# Tuning an antibody against ribosomal protein bS6

The target is bS6, a protein of the small ribosomal subunit, from Bifidobacterium longum. The binder is an antibody Fv, with residues numbered sequentially along each chain.

Target sequence: MMSAHKYELMFIADPELDERGLKKLTEQYLELVTKEGGSFDEPDYWGRRKLAYEIAGKTEGNYVVVKYTAEPATSDELDRVLNLNESVIRTKILRKG

Starting antibody: VH: EVQLQESGPSLVKPSQTLSLTCSVTGDSIGINYWSWIRKFPGNKLEYMGYIDKEGDTLYHPSLKSRISITRDTSKNQHYLQLSSVTTEDTATYYCANFRNNYWGEGTLVTVSA VL: DIVLTQSPATLSVTPGDSVSLSCRASQSVDVFLHWYQQKSHESPRLLIKYTSKLLSGIPSRFSGSGSGTDFTLSINSVETEDFGMYFCQQSESLPKTFGGGTKLEIK

Structure prediction before any mutation:
Amino acid sequence: MMSAHKYELMFIADPELDERGLKKLTEQYLELVTKEGGSFDEPDYWGRRKLAYEIAGKTEGNYVVVKYTAEPATSDELDRVLNLNESVIRTKILRKG
Amino acid sequence: EVQLQESGPSLVKPSQTLSLTCSVTGDSIGINYWSWIRKFPGNKLEYMGYIDKEGDTLYHPSLKSRISITRDTSKNQHYLQLSSVTTEDTATYYCANFRNNYWGEGTLVTVSA
Amino acid sequence: DIVLTQSPATLSVTPGDSVSLSCRASQSVDVFLHWYQQKSHESPRLLIKYTSKLLSGIPSRFSGSGSGTDFTLSINSVETEDFGMYFCQQSESLPKTFGGGTKLEIK
């Protein structure tokens, strides 16, 4: 098994998705992390915020930040599948260690 | 203002490859997600798959062996190919972007000997 | 695949009637259920996103409710422009799937 690393995911979701739906969406994607042997901290829901610039026709979005530990391949797959969901406006993943 | 337009042959023979083009104006396809959907006689809608901004695809499992979605960002077009068609592939084909709720007008493709 | 079952298949009404269209999912789709209208020779038109969020420009006589596996689209006082097909669509799981549709027609 490849060594795991610490990551921080920030993603921005459709502002029309309410808090319950946002939590469900987040948990669904983080199951990929646990399914592949990783772990994640409690997601930090920053709420609805104005974007610095328009993204995919939206001027606001719901921000979520999650710290997690996973193999690089798991983290790459998480980024890929998040970007395929129409409820996800933007993602950013930073490797922390 | 974003517009999507499907084009391609309206008649395809069984066993051939169905090929359609989606032309997009008013937005760059390289920054968004583009899907193909078809509507069968009897009004059943089927999600076929999409291509993302990185050029990666996801296909409906029932079509995976026969479907290809590709793109040409310089022409601002994306393409559907469906091989080995049968009369059961007769449908109106749409290109769409679900994130921004853009739909093309649809194009009827009939598969007939 | 998540199967969405819509009922009734056809609903015949007089303008001014109020109606409810049902969509049932084979497994939970949580709130990720959307409603489209499609009139003859037109593209699908999104009416409601995330179960109950009415899109801008859609008349307030349309509303959506439900959760999990049971969803309803309601039209309060049907108008003549409302006749056509109505589809539910889920985005909880890939592949995305649509219901079989309900035809709303004039009695």
């Amino acid at each position: 098994m490849m060594s795991a690393h610490k990551y921080e995911l920030m993603f921005i979701a459709d502002p029309e998705l309410d808090e319950r739906g946002l939590k469900k969406l987040t948990e669904q994607y983080l199951e990929l992390v646990t399914k592949e042997g990783g772990s994640f901290d409690e997601p930090d829901y920053w709420g609805r915020r104005k974007l610095a610039y328009e993204i995919a026709g939206k001027t606001e979005g719901n921000y979520v930040v999650v710290k997690y530990t996973a193999e690089p391949a798991t983290s790459d797959e998480l980024d890929r599948v998040l970007n395929l969901n129409e409820s996800v406006i933007r993602t950013k993943i930073l490797r922390k260690g | 203002e974003v517009q999507l337009q499907e084009s391609g042959p309206s008649l395809v023979k069984p066993s051939q490859t169905l090929s359609l083009t989606c032309s997009v104006t008013g937005d760059s396809i390289g920054i968004n997600y583009w899907s193909w959907i078809r509507k069968f006689p009897g009004n059943k809608l089927e999600y076929m798959g999409y291509i993302d901004k990185e050029g990666d695809t996801l296909y409906h499992p029932s079509l995976k062996s026969r479907i290809s979605i590709t793109r040409d960002t310089s022409k601002n077009q994306h393409y559907l190919q469906l091989s080995s068609v049968t009369t059961e592939d007769t449908a109106t084909y749409y290109c769409a972007n679900f994130r921004n709720n853009y739909w093309g007008e649809g194009t009827l493709v009939t598969v007939s000997a | 695949d998540i199967v969405l079952t819509q009922s009734p298949a056809t609903l015949s009404v007089t303008p001014g009637d109020s109606v409810s269209l049902s969509c049932r999912a084979s497994q939970s789709v949580d709130v990720f259920l959307h409603w489209y209208q499609q009139k003859s020779h037109e593209s699908p038109r999104l009416l409601i996103k995330y179960t109950s969020k009415l899109l801008s420009g859609i008349p307030s006589r349309f509303s959506g409710s439900g959760s999990g596996t049971d969803f309803t689209l309601s039209i309060n006082s049907v108008e003549t422009e409302d006749f056509g097909m109505y589809f539910c669509q889920q985005s909880e799981s890939l592949p995305k799937t649509f219901g079989g549709g309900t035809k709303l027609e004039i009695k």

The site on bS6 spans two helical stretches (G21 to Y29 and D79 to L84), a strand (I89 to T91) and loops around D14, A56 and E86. It mixes charged side chains with hydrophobic ones.

Every structure and binding outcome here is computed, not measured. Each mutant is compared with the parent, the best design so far.

## Heavy N32→D

Heavy N32, in CDR-H1, makes no lasting contact with bS6. The aspartate is predicted to leave binding about unchanged, and the parent stays. It finds no partner either, though heavy G30 gains a backbone hydrogen bond to target A56.

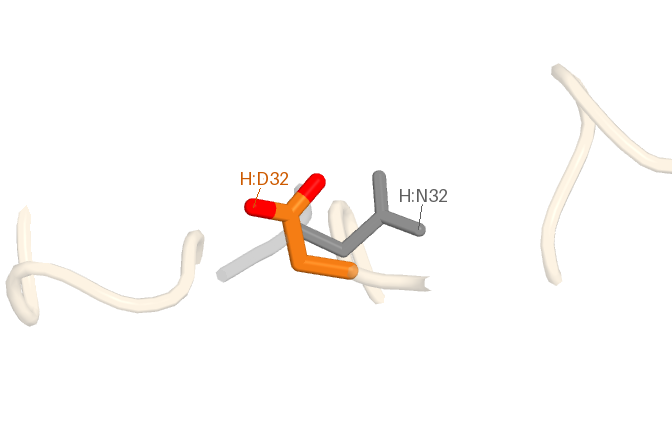
Heavy N32→D, with the old side chain gray and the new one orange; target residues, blue in these close-ups, are too distant to appear. Throughout, dashed lines are the polar contacts of just the one model drawn; the text counts only contacts that most of the models share.

## Heavy F98→H, light D30→W and light K49→H

Heavy F98 rests against target E86. Light D30 forms a salt bridge with target R20 and touches K24, while light K49 pairs with target D14 near the like-charged K58.

This mutant is expected to be a much weaker binder and is dropped. It has no reliable modelled pose, and the blame could lie with any of the mutations.

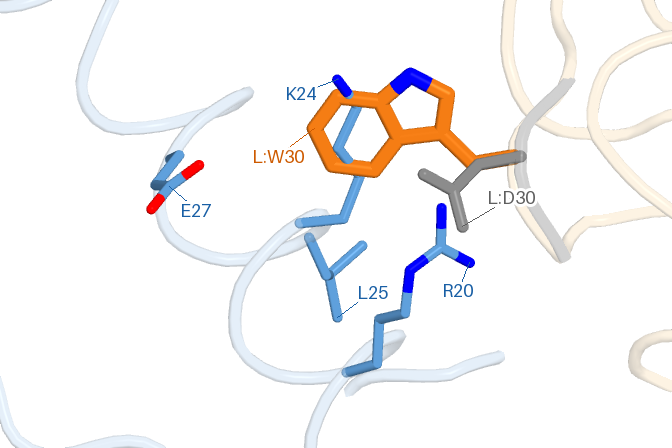
Light D30→W, laid onto the parent's pose, with target R20, K24, L25 and E27.

## Heavy F98→H

Now the CDR-H3 phenylalanine beside target E86 changes alone. Histidine is predicted to diminish binding sharply, so the parent stays. No convincing pose emerges, perhaps because this position needs a more hydrophobic side chain. This mutation could account for the previous result by itself.

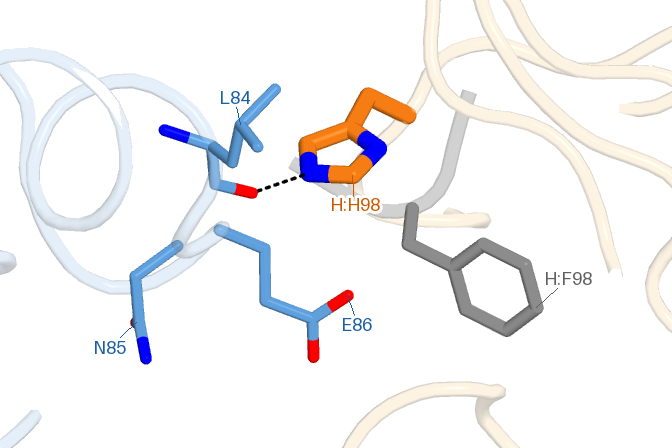
Heavy F98→H with target L84, N85 and E86.

## Heavy E54→R

Heavy E54, in CDR-H2, has no steady partner on the target. With arginine, the mutant is expected to be a stronger binder and becomes the parent. Heavy R54 forms a salt bridge with target D79, so the gain likely comes from offering that acid a long, positive side chain.

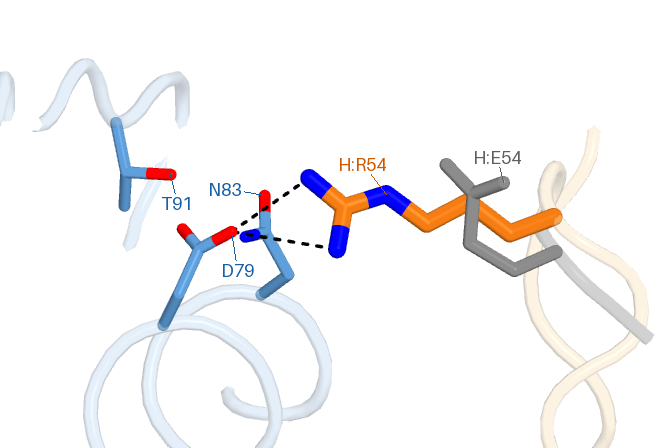
Heavy E54→R with target D79, N83 and T91.

## Heavy Y50→V and light Y50→S

Heavy Y50 lies against target L84 and hydrogen-bonds to its backbone. Light Y50 hydrogen-bonds to target D14 and S87 and covers D14, E16 and L17.

Shrinking both is predicted to diminish binding greatly, and the mutant is discarded without a trustworthy pose. Small side chains probably cannot match tyrosine's broad ring and far-reaching hydroxyl, though the two effects cannot be separated.

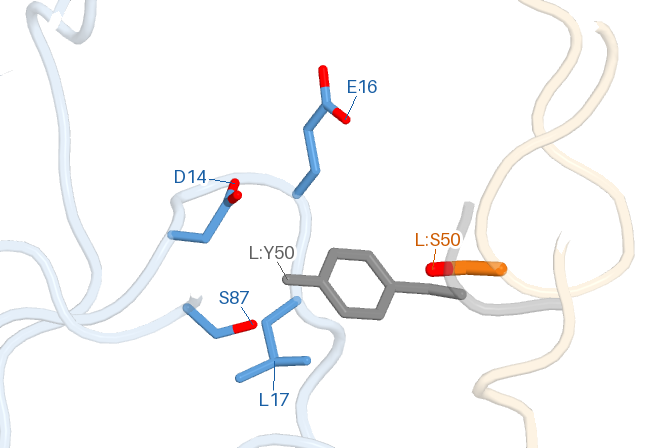
Light Y50→S with target D14, E16, L17 and S87.

## Heavy R99→H

Heavy R99, in CDR-H3, touches target E86 and hydrogen-bonds to the backbone of N85, E86 and V88. The histidine mutant is expected to be a far weaker binder, so arginine stays. The pose becomes uncertain; histidine presumably lacks the reach and hydrogen-bond donors to hold that loop.

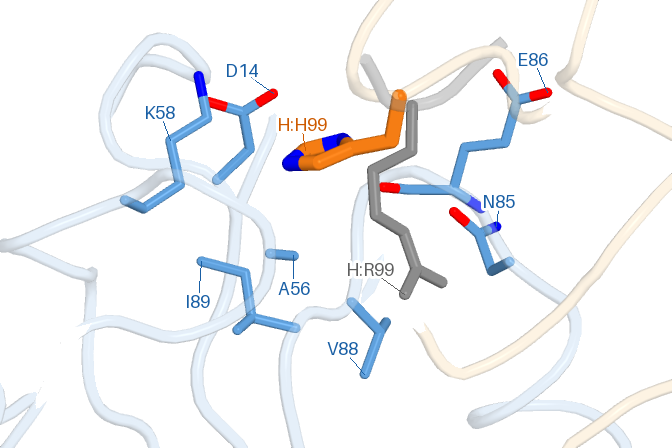
Heavy R99→H with target D14, A56, K58, N85, E86, V88 and I89.

## Light F32→R

Light F32, in CDR-L1, sits on target L17, G21 and L25. Arginine is predicted to diminish binding severely and is not kept. The complex has no dependable pose, plausibly because a charge fits poorly on this greasy patch.

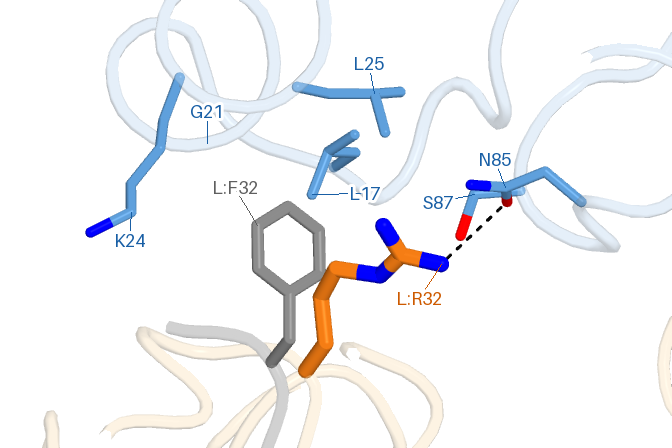
Light F32→R with target L17, G21, K24, L25, N85 and S87.

## Heavy Y33→K

In the parent, heavy Y33 leans on target E86. The lysine mutant is expected to bind about as well, and the parent stands. Heavy K33 hydrogen-bonds to the backbone of target N83, but heavy R99 loses its bonds to N85 and V88, and heavy N100 its bond to A56. These changes may offset each other.

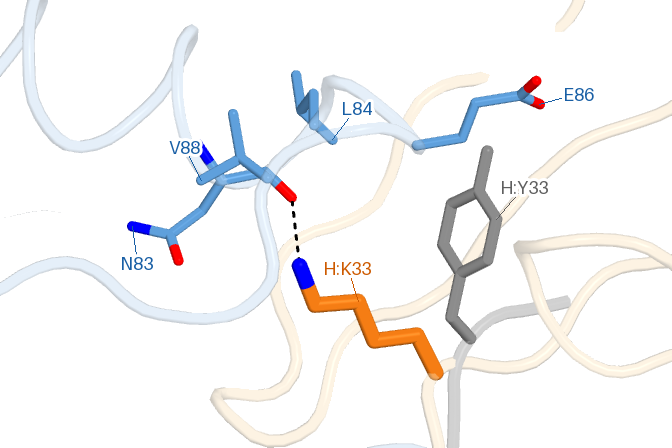
Heavy Y33→K with target N83, L84, E86 and V88.

## Light V31→M, F32→D and Y50→H

Light V31 grazes target L17 and G21, light F32 covers those residues and L25, and light Y50 bonds to D14 and S87. A much weaker binder is expected from this combination, which is set aside. No pose is credible. A charge on the leucine patch is again a suspect, but the other mutations may contribute.

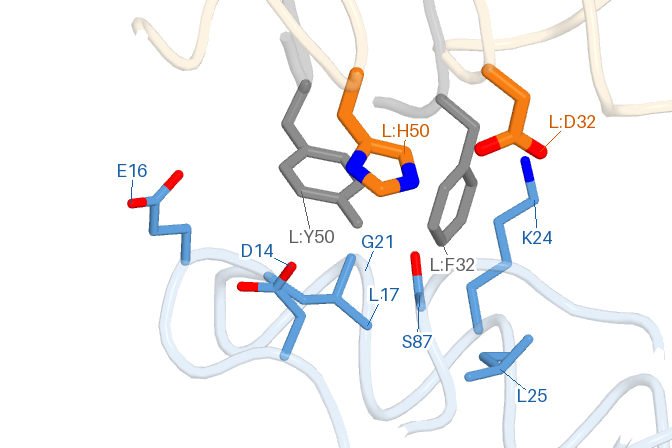
Light Y50→H and F32→D with target D14, E16, L17, G21, K24, L25 and S87.

## Light E92→L

Light E92, in CDR-L3, hydrogen-bonds to target Q28 through its backbone. Leucine is predicted to boost binding and is carried forward. The backbone bond survives, the new side chain nestles against target K24 and Q28, and heavy R99 gains contact with A56. Leucine probably suits the nonpolar stems of those long helix residues.

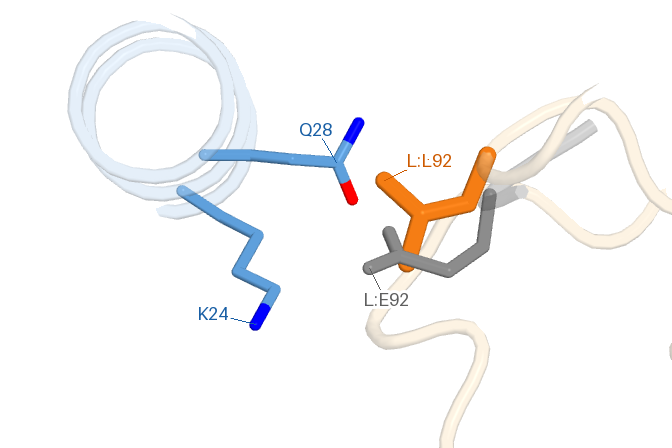
Light E92→L with target K24 and Q28.

## Heavy N32→D, heavy L58→I and light D30→S

Heavy N32 has no stable contact, heavy L58 brushes target L84, and light D30 pairs with R20 and touches K24. Together the mutations are predicted to boost binding, and all enter the parent.

Heavy D32 and I58 make no steady contact, and light S30 keeps only K24. Heavy S35 gains a hydrogen bond to target E86, while heavy Y50 trades its bond to L84 for contact with E86. That rearrangement may help, but no single mutation can take the credit.

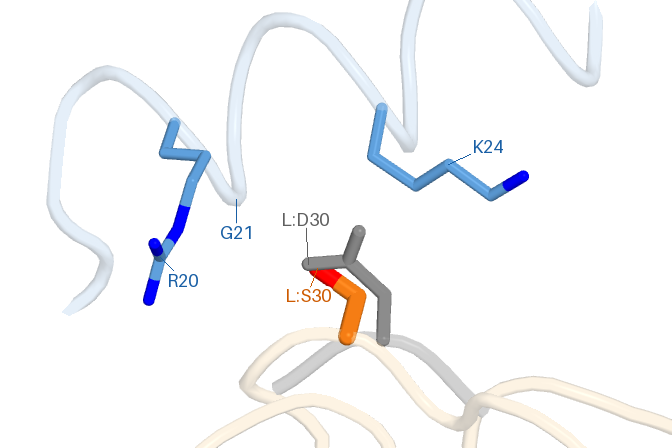
Light D30→S with target R20, G21 and K24.

## Heavy Y33→G

By now heavy Y33 only skims target A56. The glycine mutant is expected to be a stronger binder and takes over as parent.

Glycine contacts nothing, but heavy F98 gains a backbone bond to target E86, heavy R99 reaches K58 and light L94 meets L84. The heavy S35 bond to E86 and a light K53 contact with E16 disappear. Removing the side chain may let neighboring loops settle closer.

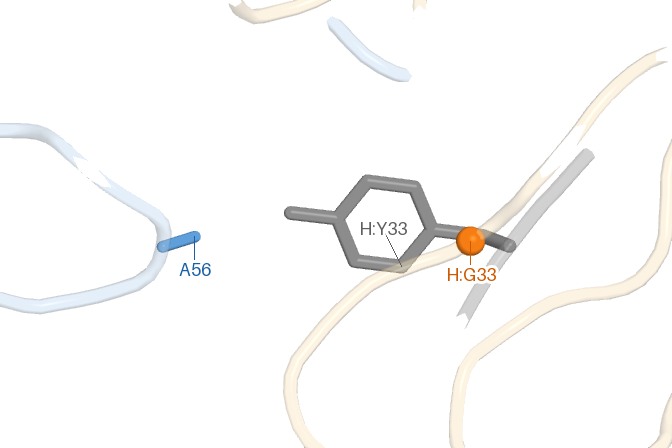
Heavy Y33→G with target A56.

## Heavy K53→G, heavy N100→D and light L92→Q

Heavy K53 lightly touches target N83 and I89, heavy N100 bonds to the backbone of A56, and light L92 lies along K24 and Q28. The set is predicted to diminish binding greatly and is dropped.

The pose shifts: heavy G53 has no partner, light Q92 hardly reaches Q28, and heavy D100 sits near the like-charged target E86. Despite new contacts elsewhere, the heavy R54 salt bridge is lost. Repulsion and poorer packing could both matter.

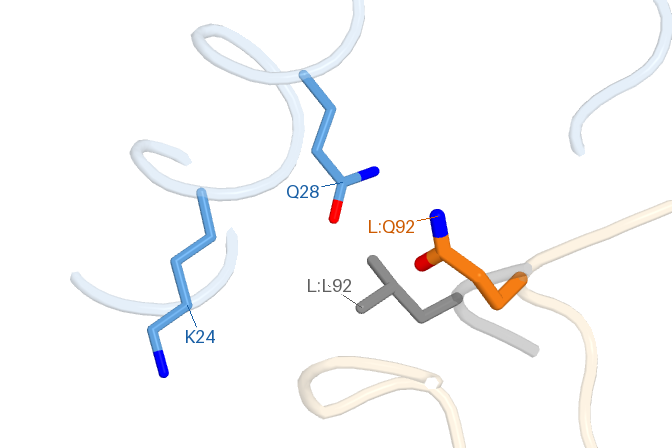
Light L92→Q with target K24 and Q28.

## Light S30→D

Light S30 touches target K24. Restoring aspartate is predicted to make little difference, so serine stays. The salt bridge with target R20 returns but seems to add little, perhaps because water competes for both charges.

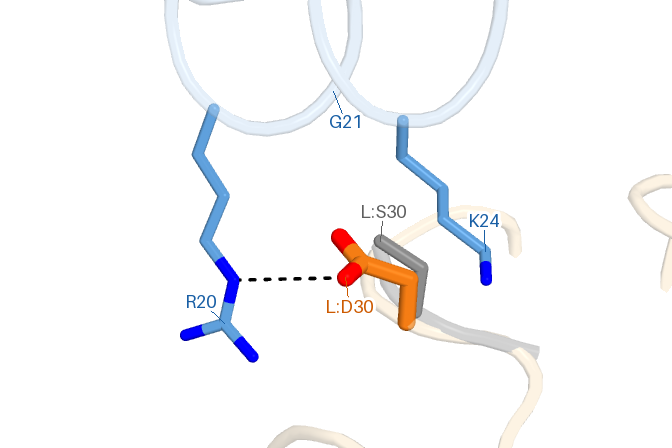
Light S30→D with target R20, G21 and K24.

## Heavy F98→L and light K49→Y

Heavy F98 bonds to target E86 through its backbone. Light K49, a framework residue, pairs with target D14, touches E16 and lies near K58. This mutant is expected to be a stronger binder and becomes the parent.

Heavy L98 keeps the backbone bond and, unlike histidine, is firmly hydrophobic. Light Y49 hydrogen-bonds to E16 and removes the like charge near K58. Heavy I29 also gains backbone bonds to target A56 and G57. Either mutation could drive the gain.

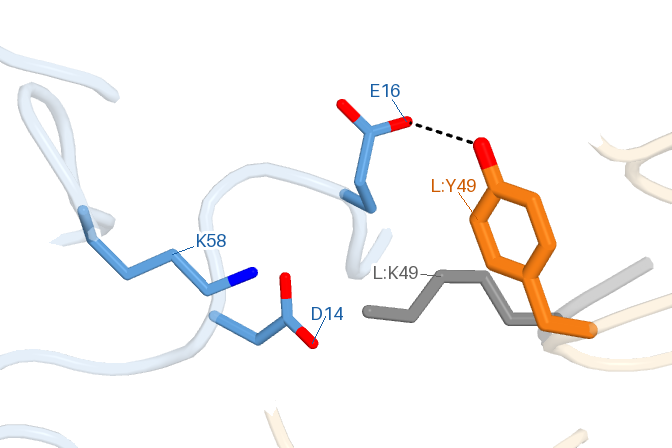
Light K49→Y with target D14, E16 and K58.

## Heavy I31→D

Heavy I31 makes only glancing contact with target A56. Aspartate is predicted to diminish binding sharply, and the parent is retained. Heavy D31 finds no partner, and heavy I29 loses its hold on A56 and G57. In this setting, the mutation seems to unseat CDR-H1 without offering anything in return.

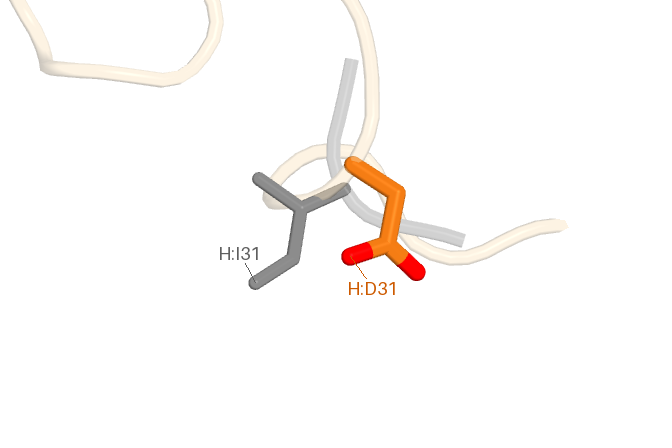
Heavy I31→D, with the parent laid onto the mutant's pose and no target residue near enough to draw.

## Heavy I31→D, heavy K53→Y and light K96→S

Heavy I31 grazes target A56, heavy K53 now bonds to the backbone of I89, and light K96 forms a salt bridge with E86. The combination is predicted to boost binding and is kept.

The heavy I29 contacts vanish again, but heavy D31 now hydrogen-bonds to target A56 and R90. Heavy Y53 bonds to N83 and lies against R90. Light S96 lets go of E86, which takes hydrogen bonds from heavy S35 and Y47 instead, while heavy D27 ends up near the like-charged target E54. The effect of aspartate at heavy 31 appears to depend on the accompanying mutations, whose shares are unknown.

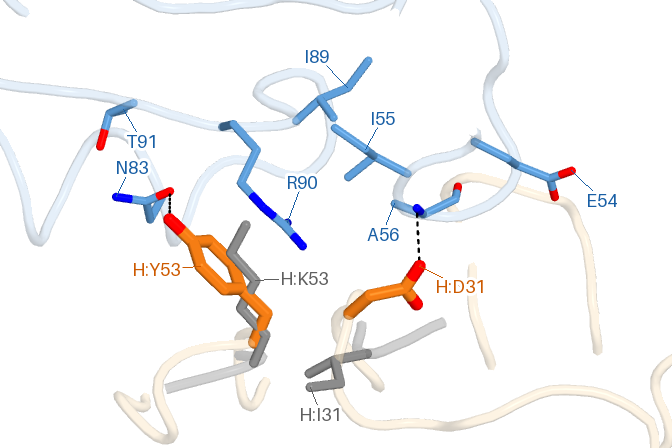
Heavy K53→Y and I31→D with target E54, I55, A56, N83, I89, R90 and T91.

## What bS6 wants from a binder

That mutant is the best overall. It has a confidently modelled interface and is expected to be a far stronger binder than the starting antibody.

Final antibody: VH: EVQLQESGPSLVKPSQTLSLTCSVTGDSIGDDGWSWIRKFPGNKLEYMGYIDYRGDTIYHPSLKSRISITRDTSKNQHYLQLSSVTTEDTATYYCANLRNNYWGEGTLVTVSA VL: DIVLTQSPATLSVTPGDSVSLSCRASQSVSVFLHWYQQKSHESPRLLIYYTSKLLSGIPSRFSGSGSGTDFTLSINSVETEDFGMYFCQQSLSLPSTFGGGTKLEIK

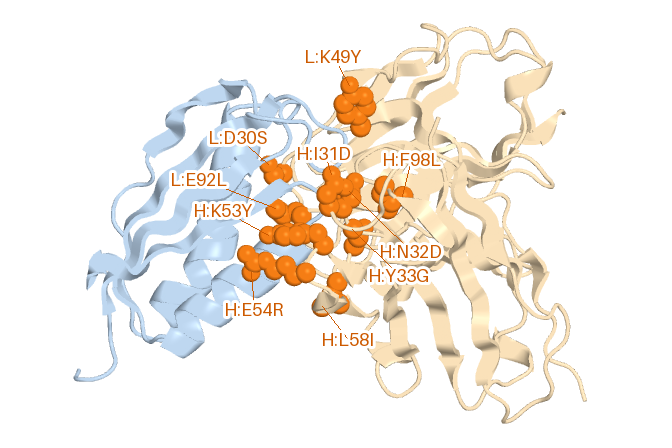
The final complex, with the target pale blue, the antibody pale orange and side chains that differ from the start as orange spheres.

On the heavy chain, the predictions favor arginine at 99 to grip the backbone around target E86, arginine at 54 facing D79, and a hydrophobic residue at 98. Glycine is preferred to tyrosine at 33. Tyrosines at 50 and 53 cover target L84 and N83, though neither is tested alone.

On the light chain, they favor phenylalanine at 32 over target L17 and L25, and leucine at 92 against K24 and Q28. Tyrosines at 49 and 50 suit the acidic D14 and E16 loop, on evidence from combined mutations. The salt bridges from light 30, 49 and 96 appear dispensable.

The predictions argue against histidine at heavy 98 or 99, a charge at light 32, aspartate at heavy 31 without its accompanying mutations and, more tentatively, an acid at heavy 100 near target E86.